The target is the head-to-tail stopper from Emalynvirus.

Target sequence: MNVAVRYHKKEFLGLGGPEEYKEVNEVIAVYRDVPREMIPPSGEAILVEDTAYIIAGQLWDLKGHNVTLEVE

Starting minibinder sequence: PSLEELYREAREQLREDEGDLKRAMGEEPAREFIRRLSEAVDRRDLDRMREVLREYDRKFGIRATFLLTNIMVIVNDAIKLQ

A model of the two together, with the target as the first chain:
Amino acid sequence: MNVAVRYHKKEFLGLGGPEEYKEVNEVIAVYRDVPREMIPPSGEAILVEDTAYIIAGQLWDLKGHNVTLEVE
Amino acid sequence: PSLEELYREAREQLREDEGDLKRAMGEEPAREFIRRLSEAVDRRDLDRMREVLREYDRKFGIRATFLLTNIMVIVNDAIKLQ
């Protein structure tokens, strides 16, 4: 299964106003041919470039042989 | 795989995905995505390929991510070989 890790979060920018936020919603990593049994379930963490992210959801595309891990 | 094999794989993947891309993005955005990415592949411009993929991933979000994943994997592998 090909894996994409998709990060979605509002990040505080600190620009001029006390409540200014930027929404981040993008793929931050991809992995080719990950064994299905190694794909962690929602609620667990994965490490991407030395940062741990919590898996909030999964989108499985069995036709395309890939899964998207939604992390925060 | 060699870089040339990865560029060929990317073109094949775009061809295979065209119908699904049109359904997910709409015909005009999908044609524009395919055109821009194909041009970058033809120029062997990996930085441009990443930029196009990032732009469309941000624009269409989760609705298109599963279609872009297999292309992103190819481009990521090409960047690692570089």
């Amino acid at each position: 299964m090909n894996v994409a890790v998709r990060y979605h979060k509002k990040e505080f920018l600190g620009l001029g106003g006390p409540e200014e936020y930027k929404e981040v919603n993008e793929v931050i990593a991809v992995y080719r041919d990950v064994p299905r049994e190694m794909i962690p379930p929602s609620g667990e963490a994965i490490l991407v470039e030395d940062t741990a992210y919590i898996i909030a959801g999964q989108l499985w595309d069995l036709k395309g042989h890939n899964v998207t891990l939604e992390v925060e | 795989p060699s870089l040339e094999e990865l560029y060929r794989e990317a073109r094949e993947q775009l061809r295979e995905d065209e119908g699904d891309l049109k359904r997910a993005m709409g015909e005009e955005p999908a044609r524009e995505f395919i055109r821009r990415l194909s041009e970058a592949v033809d120029r062997r411009d990996l930085d441009r390929m990443r930029e196009v993929l990032r732009e469309y991933d941000r624009k269409f979000g989760i609705r298109a991510t599963f279609l872009l994943t297999n292309i992103m994997v190819i481009v990521n592998d090409a960047i690692k070989l570089q």

All structures described here, and all gains, losses and neutral effects, are computed rather than measured.

The first trial, R54→S in the binder, is predicted to leave binding about the same. R54, on helix 3, only grazes target E26, and serine makes no steady contact. Binder D57 loses its hydrogen bond to the target V27 backbone and binder R58 its salt bridge to E26, so both appear dispensable. The starting design remains the running best.

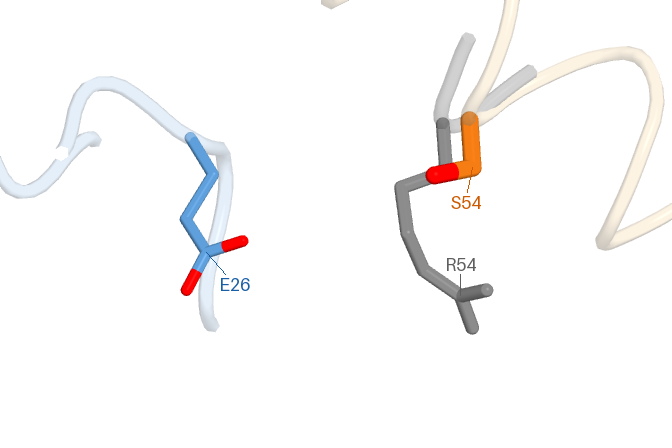
R54→S near target E26, with the old side chain in gray, the new one in orange and the target residue in blue. Only one of the repeated predictions is pictured each time, with dashes for its possible hydrogen bonds; the text follows the consensus of the predictions, so the two can differ.

Trial 2 combines T65→Q, N70→D, M72→W and V73→E on helix 4 and is predicted to diminish binding sharply. Originally, T65 and N70 hydrogen-bond to target R6 and N2, respectively, while M72 and V73 lie against a patch that includes target V27 and V30. The variant cannot be placed reliably. Added bulk and partly buried charges may be responsible, but no single substitution can be blamed.

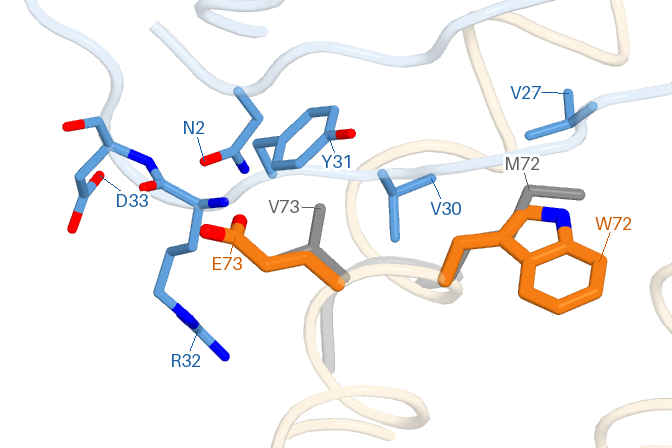
V73→E and M72→W, overlaid on the earlier pose, with target N2, V27, V30 and R32.

In trial 3, E5→D and R63→K have a neutral predicted effect. Both preserve charge, and neither binder position holds a steady contact with the target before or after.

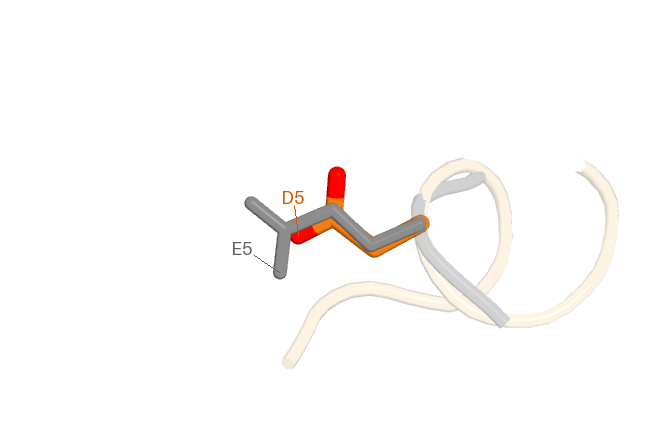
E5→D, with no target residue near enough to draw.

Trial 4 makes E28→G on helix 2, and predicted binding again holds level. Glycine can destabilize helices, but no cost is apparent here, where neither residue engages the target.

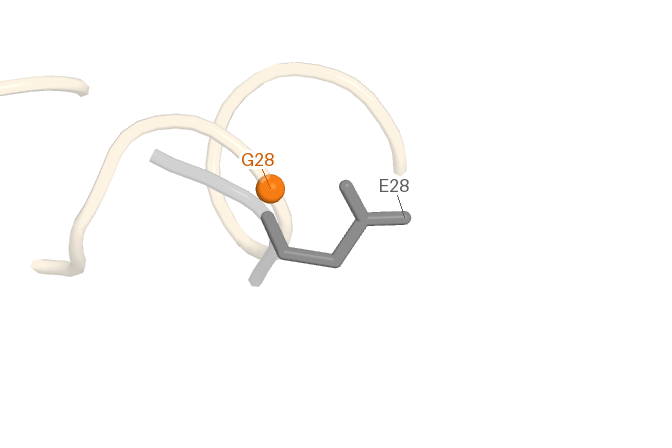
E28→G, with no target residue within drawing range.

Together, R54→K, D57→E, F66→E and T69→S in trial 5 are predicted to diminish binding greatly. In the running best, D57 forms a salt bridge with target R6, F66 rests on target L59 and D61, and T69 fits against target N2, A4 and N66. No dependable bound structure emerges. Replacing a ring with a carboxylate beside acidic D61 is a plausible cause, though it is not tested alone.

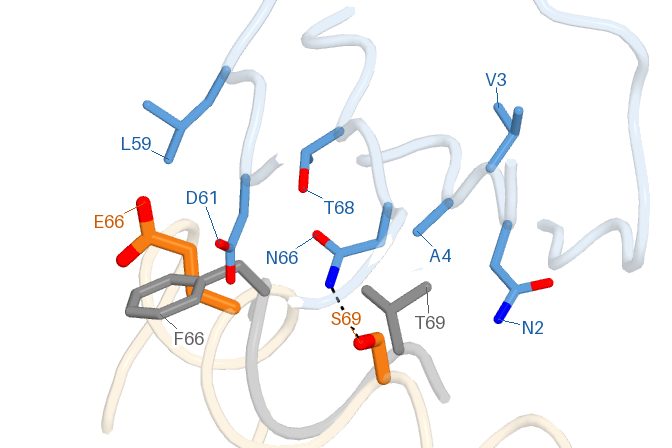
F66→E and T69→S with target N2, A4, L59, D61 and N66.

Trial 6, I74→L, is predicted to diminish binding by a large margin. I74, on helix 4, only brushes target R32, yet the leucine variant has no reliable placement. So slight a contact does not explain the loss.

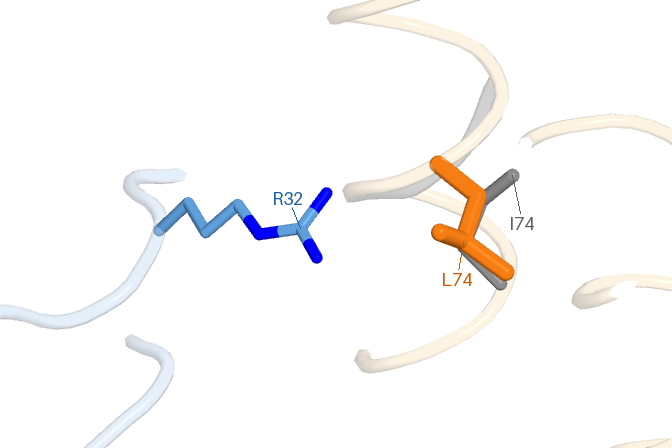
I74→L beside target R32.

At the same position, I74→V in trial 7 leaves predicted binding essentially unchanged. Valine keeps the light touch on target R32. Isoleucine and valine both branch at the beta carbon and leucine does not, which suggests that side-chain shape matters here.

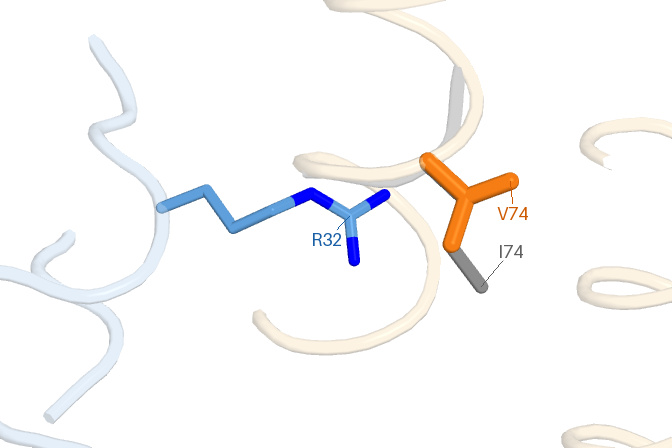
I74→V beside target R32.

With T69→Y, trial 8 is predicted to diminish binding severely. Threonine nestles among target N2, A4 and N66, whereas the tyrosine variant finds no well-defined position on the target. The site probably lacks room for an aromatic ring.

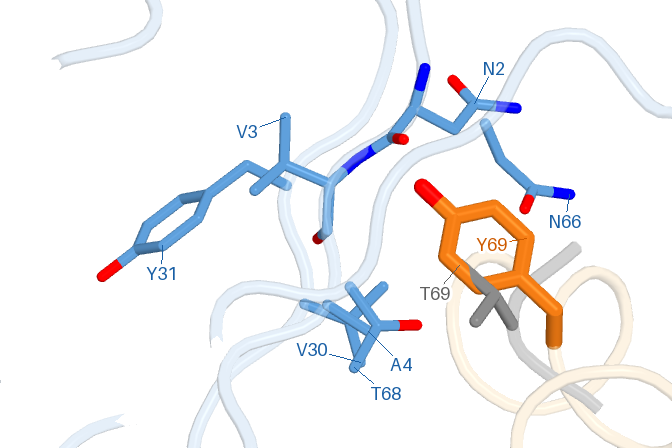
T69→Y with target N2, A4, V30 and N66.

Trial 9 pairs L6→D with G61→E and is predicted to diminish binding. D6 turns a marginal contact with target R32 into a salt bridge, while loop residue 61 goes from skimming target R6 to skimming N25. The bonds from binder D57 to the target V27 backbone and from binder R58 to target E26 disappear, but trial 1 tolerates those losses. The cost may instead lie within the binder, perhaps in losing a hydrophobic leucine from helix 1. The starting design is still the running best.

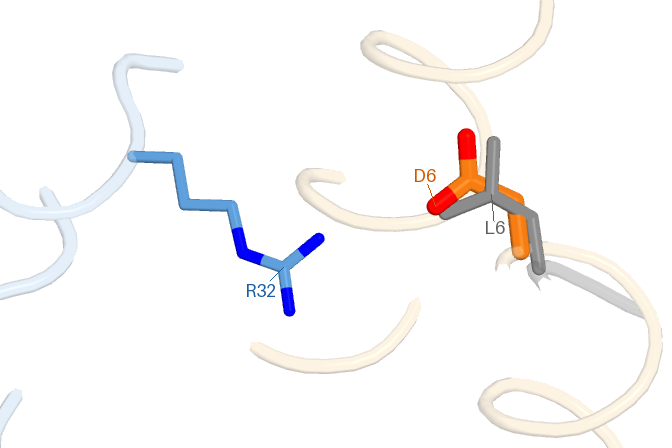
L6→D next to target R32.

Trial 10 pairs G61→P with T65→I and is predicted to boost binding. Isoleucine replaces threonine's hydrogen bond to target R6 with packing against that residue and keeps the contact with target T68. Proline lightly touches target R6 and N25. The same two bonds are lost as in trial 9, along with binder M72's contact with target V30. A nonpolar side chain may suit arginine's aliphatic stem, and proline may stiffen the loop before helix 4, but their effects cannot be separated. Both substitutions carry forward.

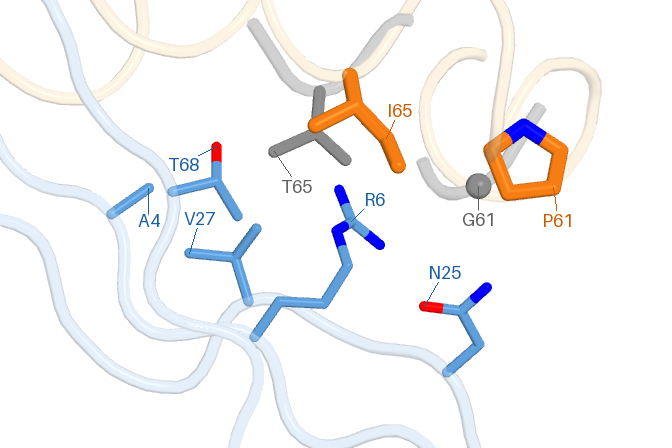
T65→I and G61→P with target A4, R6, N25, V27 and T68.

In trial 11, D57→E is predicted to diminish binding relative to the new running best. The longer side chain gives up the salt bridge to target R6, lies against target E26 and V27, and hydrogen-bonds to the V27 backbone. Binder I65 also leaves target T68, so the extra length may disturb the neighboring fit.

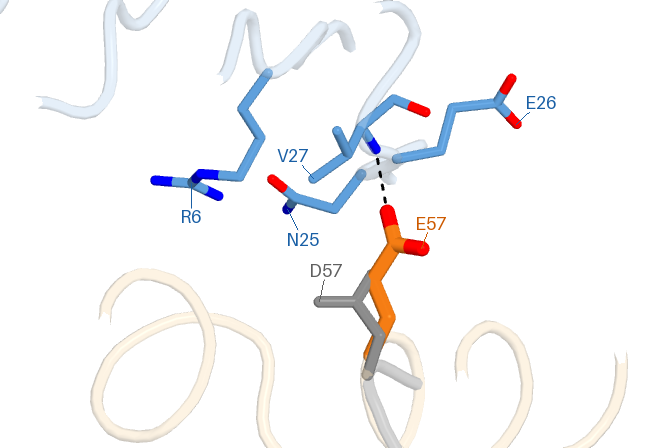
D57→E with target R6, N25, E26 and V27.

The combination of R11→K, I62→E, F66→H and D77→E in trial 12 is predicted to boost binding. Histidine preserves the ring packing against target L59 and D61 and gains a hydrogen bond to D61, although a backbone hydrogen bond to target N66 is lost. E77 rests against target R32 in place of the D77 salt bridge, and binder V73 reaches target Y31. Binder positions 11 and 62 lack steady contacts in both designs. A polar ring plausibly suits the mixed L59 and D61 surface, but its share is not isolated. All four substitutions enter the running best.

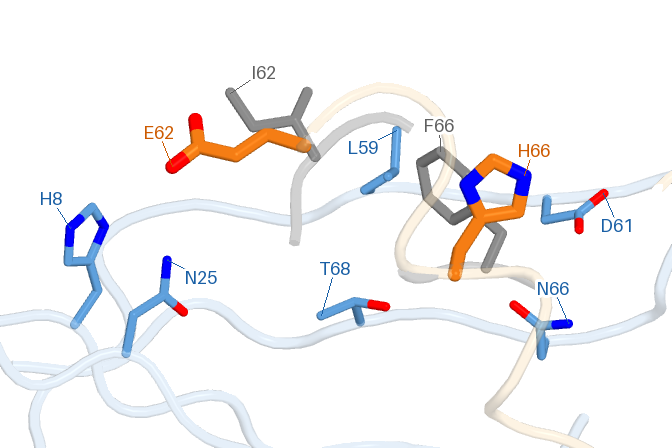
F66→H and I62→E with target N25, L59, D61, N66 and T68.

Trial 13 introduces N70→D and V73→F, which are predicted to diminish binding steeply. N70 hydrogen-bonds to target N2, N66 and the G64 backbone, and V73 sits among target N2, V30, Y31 and R32. The variant yields no trustworthy complex. Aspartate lacks asparagine's hydrogen-bond donor and phenylalanine may crowd the valine site, so either could be responsible.

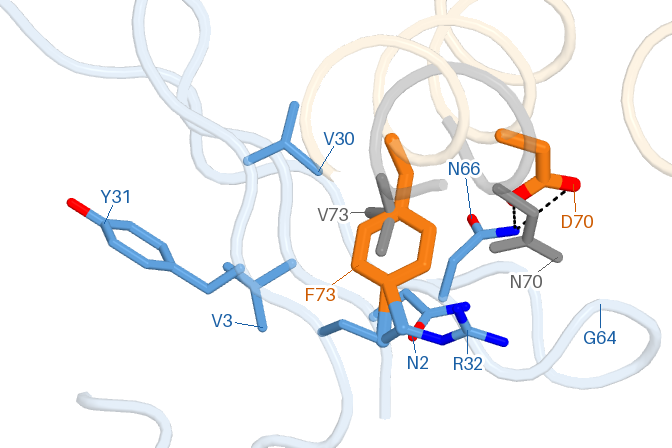
V73→F and N70→D with target N2, V30, Y31, R32, G64 and N66.

E9→R, R23→N, N76→G and E77→A, made together in trial 14, are predicted to diminish binding greatly. Beforehand, E9 forms a salt bridge with target R32, E77 lies against it, N76 contacts target V30, and R23 sits near the like charge of target K63. The variant's placement is uncertain. Removing two acids around R32 while adding a positive charge seems unfavorable, and glycine may also loosen helix 4.

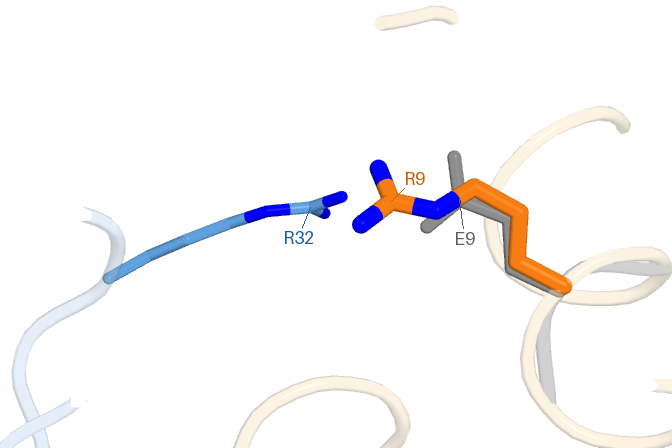
E9→R, overlaid on the earlier pose, beside target R32.

Trial 15, D57→A, makes little difference to predicted binding and is not kept. Alanine loses the salt bridge to target R6 and just reaches target V27. Among other shifts, binder R58 regains its bridge to target E26 while binder D20 loses one to target K63. The R6 bridge thus appears replaceable, and its loss alone is unlikely to explain trial 11.

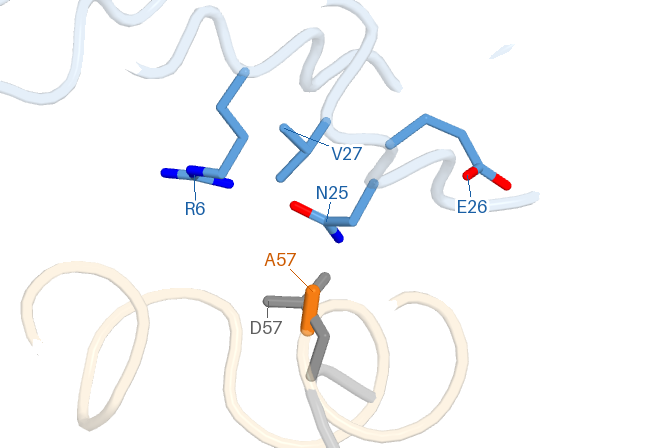
D57→A with target R6, N25, E26 and V27.

In trial 16, I65→K is predicted to boost binding. Lysine lies against target R6, as isoleucine does, but brings a like charge close to it. Binder E62 also approaches the like charge of target E70, and binder V73 loses contact with target Y31. These contacts do not account for the gain. The substitution is kept.

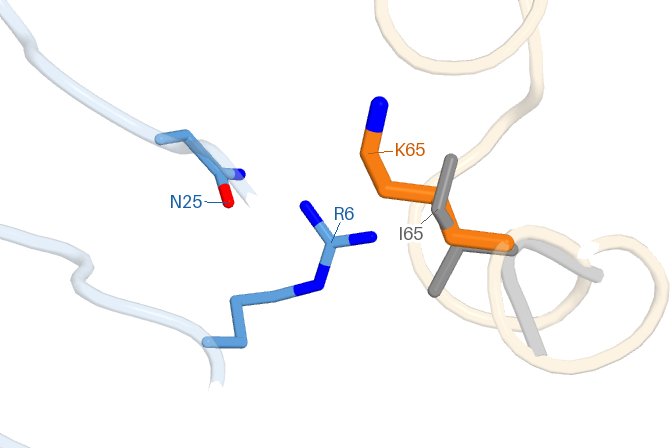
I65→K with target R6 and N25.

The overall best design carries R11→K, G61→P, I62→E, T65→K, F66→H and D77→E, and is predicted to bind far better than the starting design.

Final sequence: PSLEELYREAKEQLREDEGDLKRAMGEEPAREFIRRLSEAVDRRDLDRMREVLREYDRKFPERAKHLLTNIMVIVNEAIKLQ

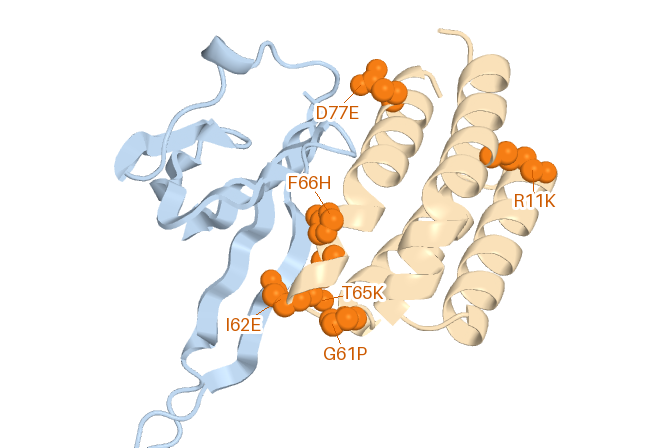
The final complex, with the target in pale blue, the binder in pale orange and side chains that differ from the start as orange spheres.

The predictions favor a binder that lays helix 4 against the target's strands. At the center, they favor compact T69 against target A4 and N66, an amide at 70 bonding to target N2, N66 and G64, and modest hydrophobic side chains, M72 and V73, on target V27 and V30. Position 66 appears to want a ring over target L59 and D61, with histidine present in the best design. At 65, against target R6, lysine is preferred to isoleucine, with proline at 61 in both designs. Acidic binder residues 9 and 77 accompany target R32.

The predictions disfavor tyrosine at 69, leucine at 74 and glutamate at 57. Less certainly, because these come only in combinations, they disfavor acids at 6, 61, 66, 70 or 73, large rings at 72 or 73, and removal of the acids around target R32. A single salt bridge gained or lost is a poor guide to predicted binding.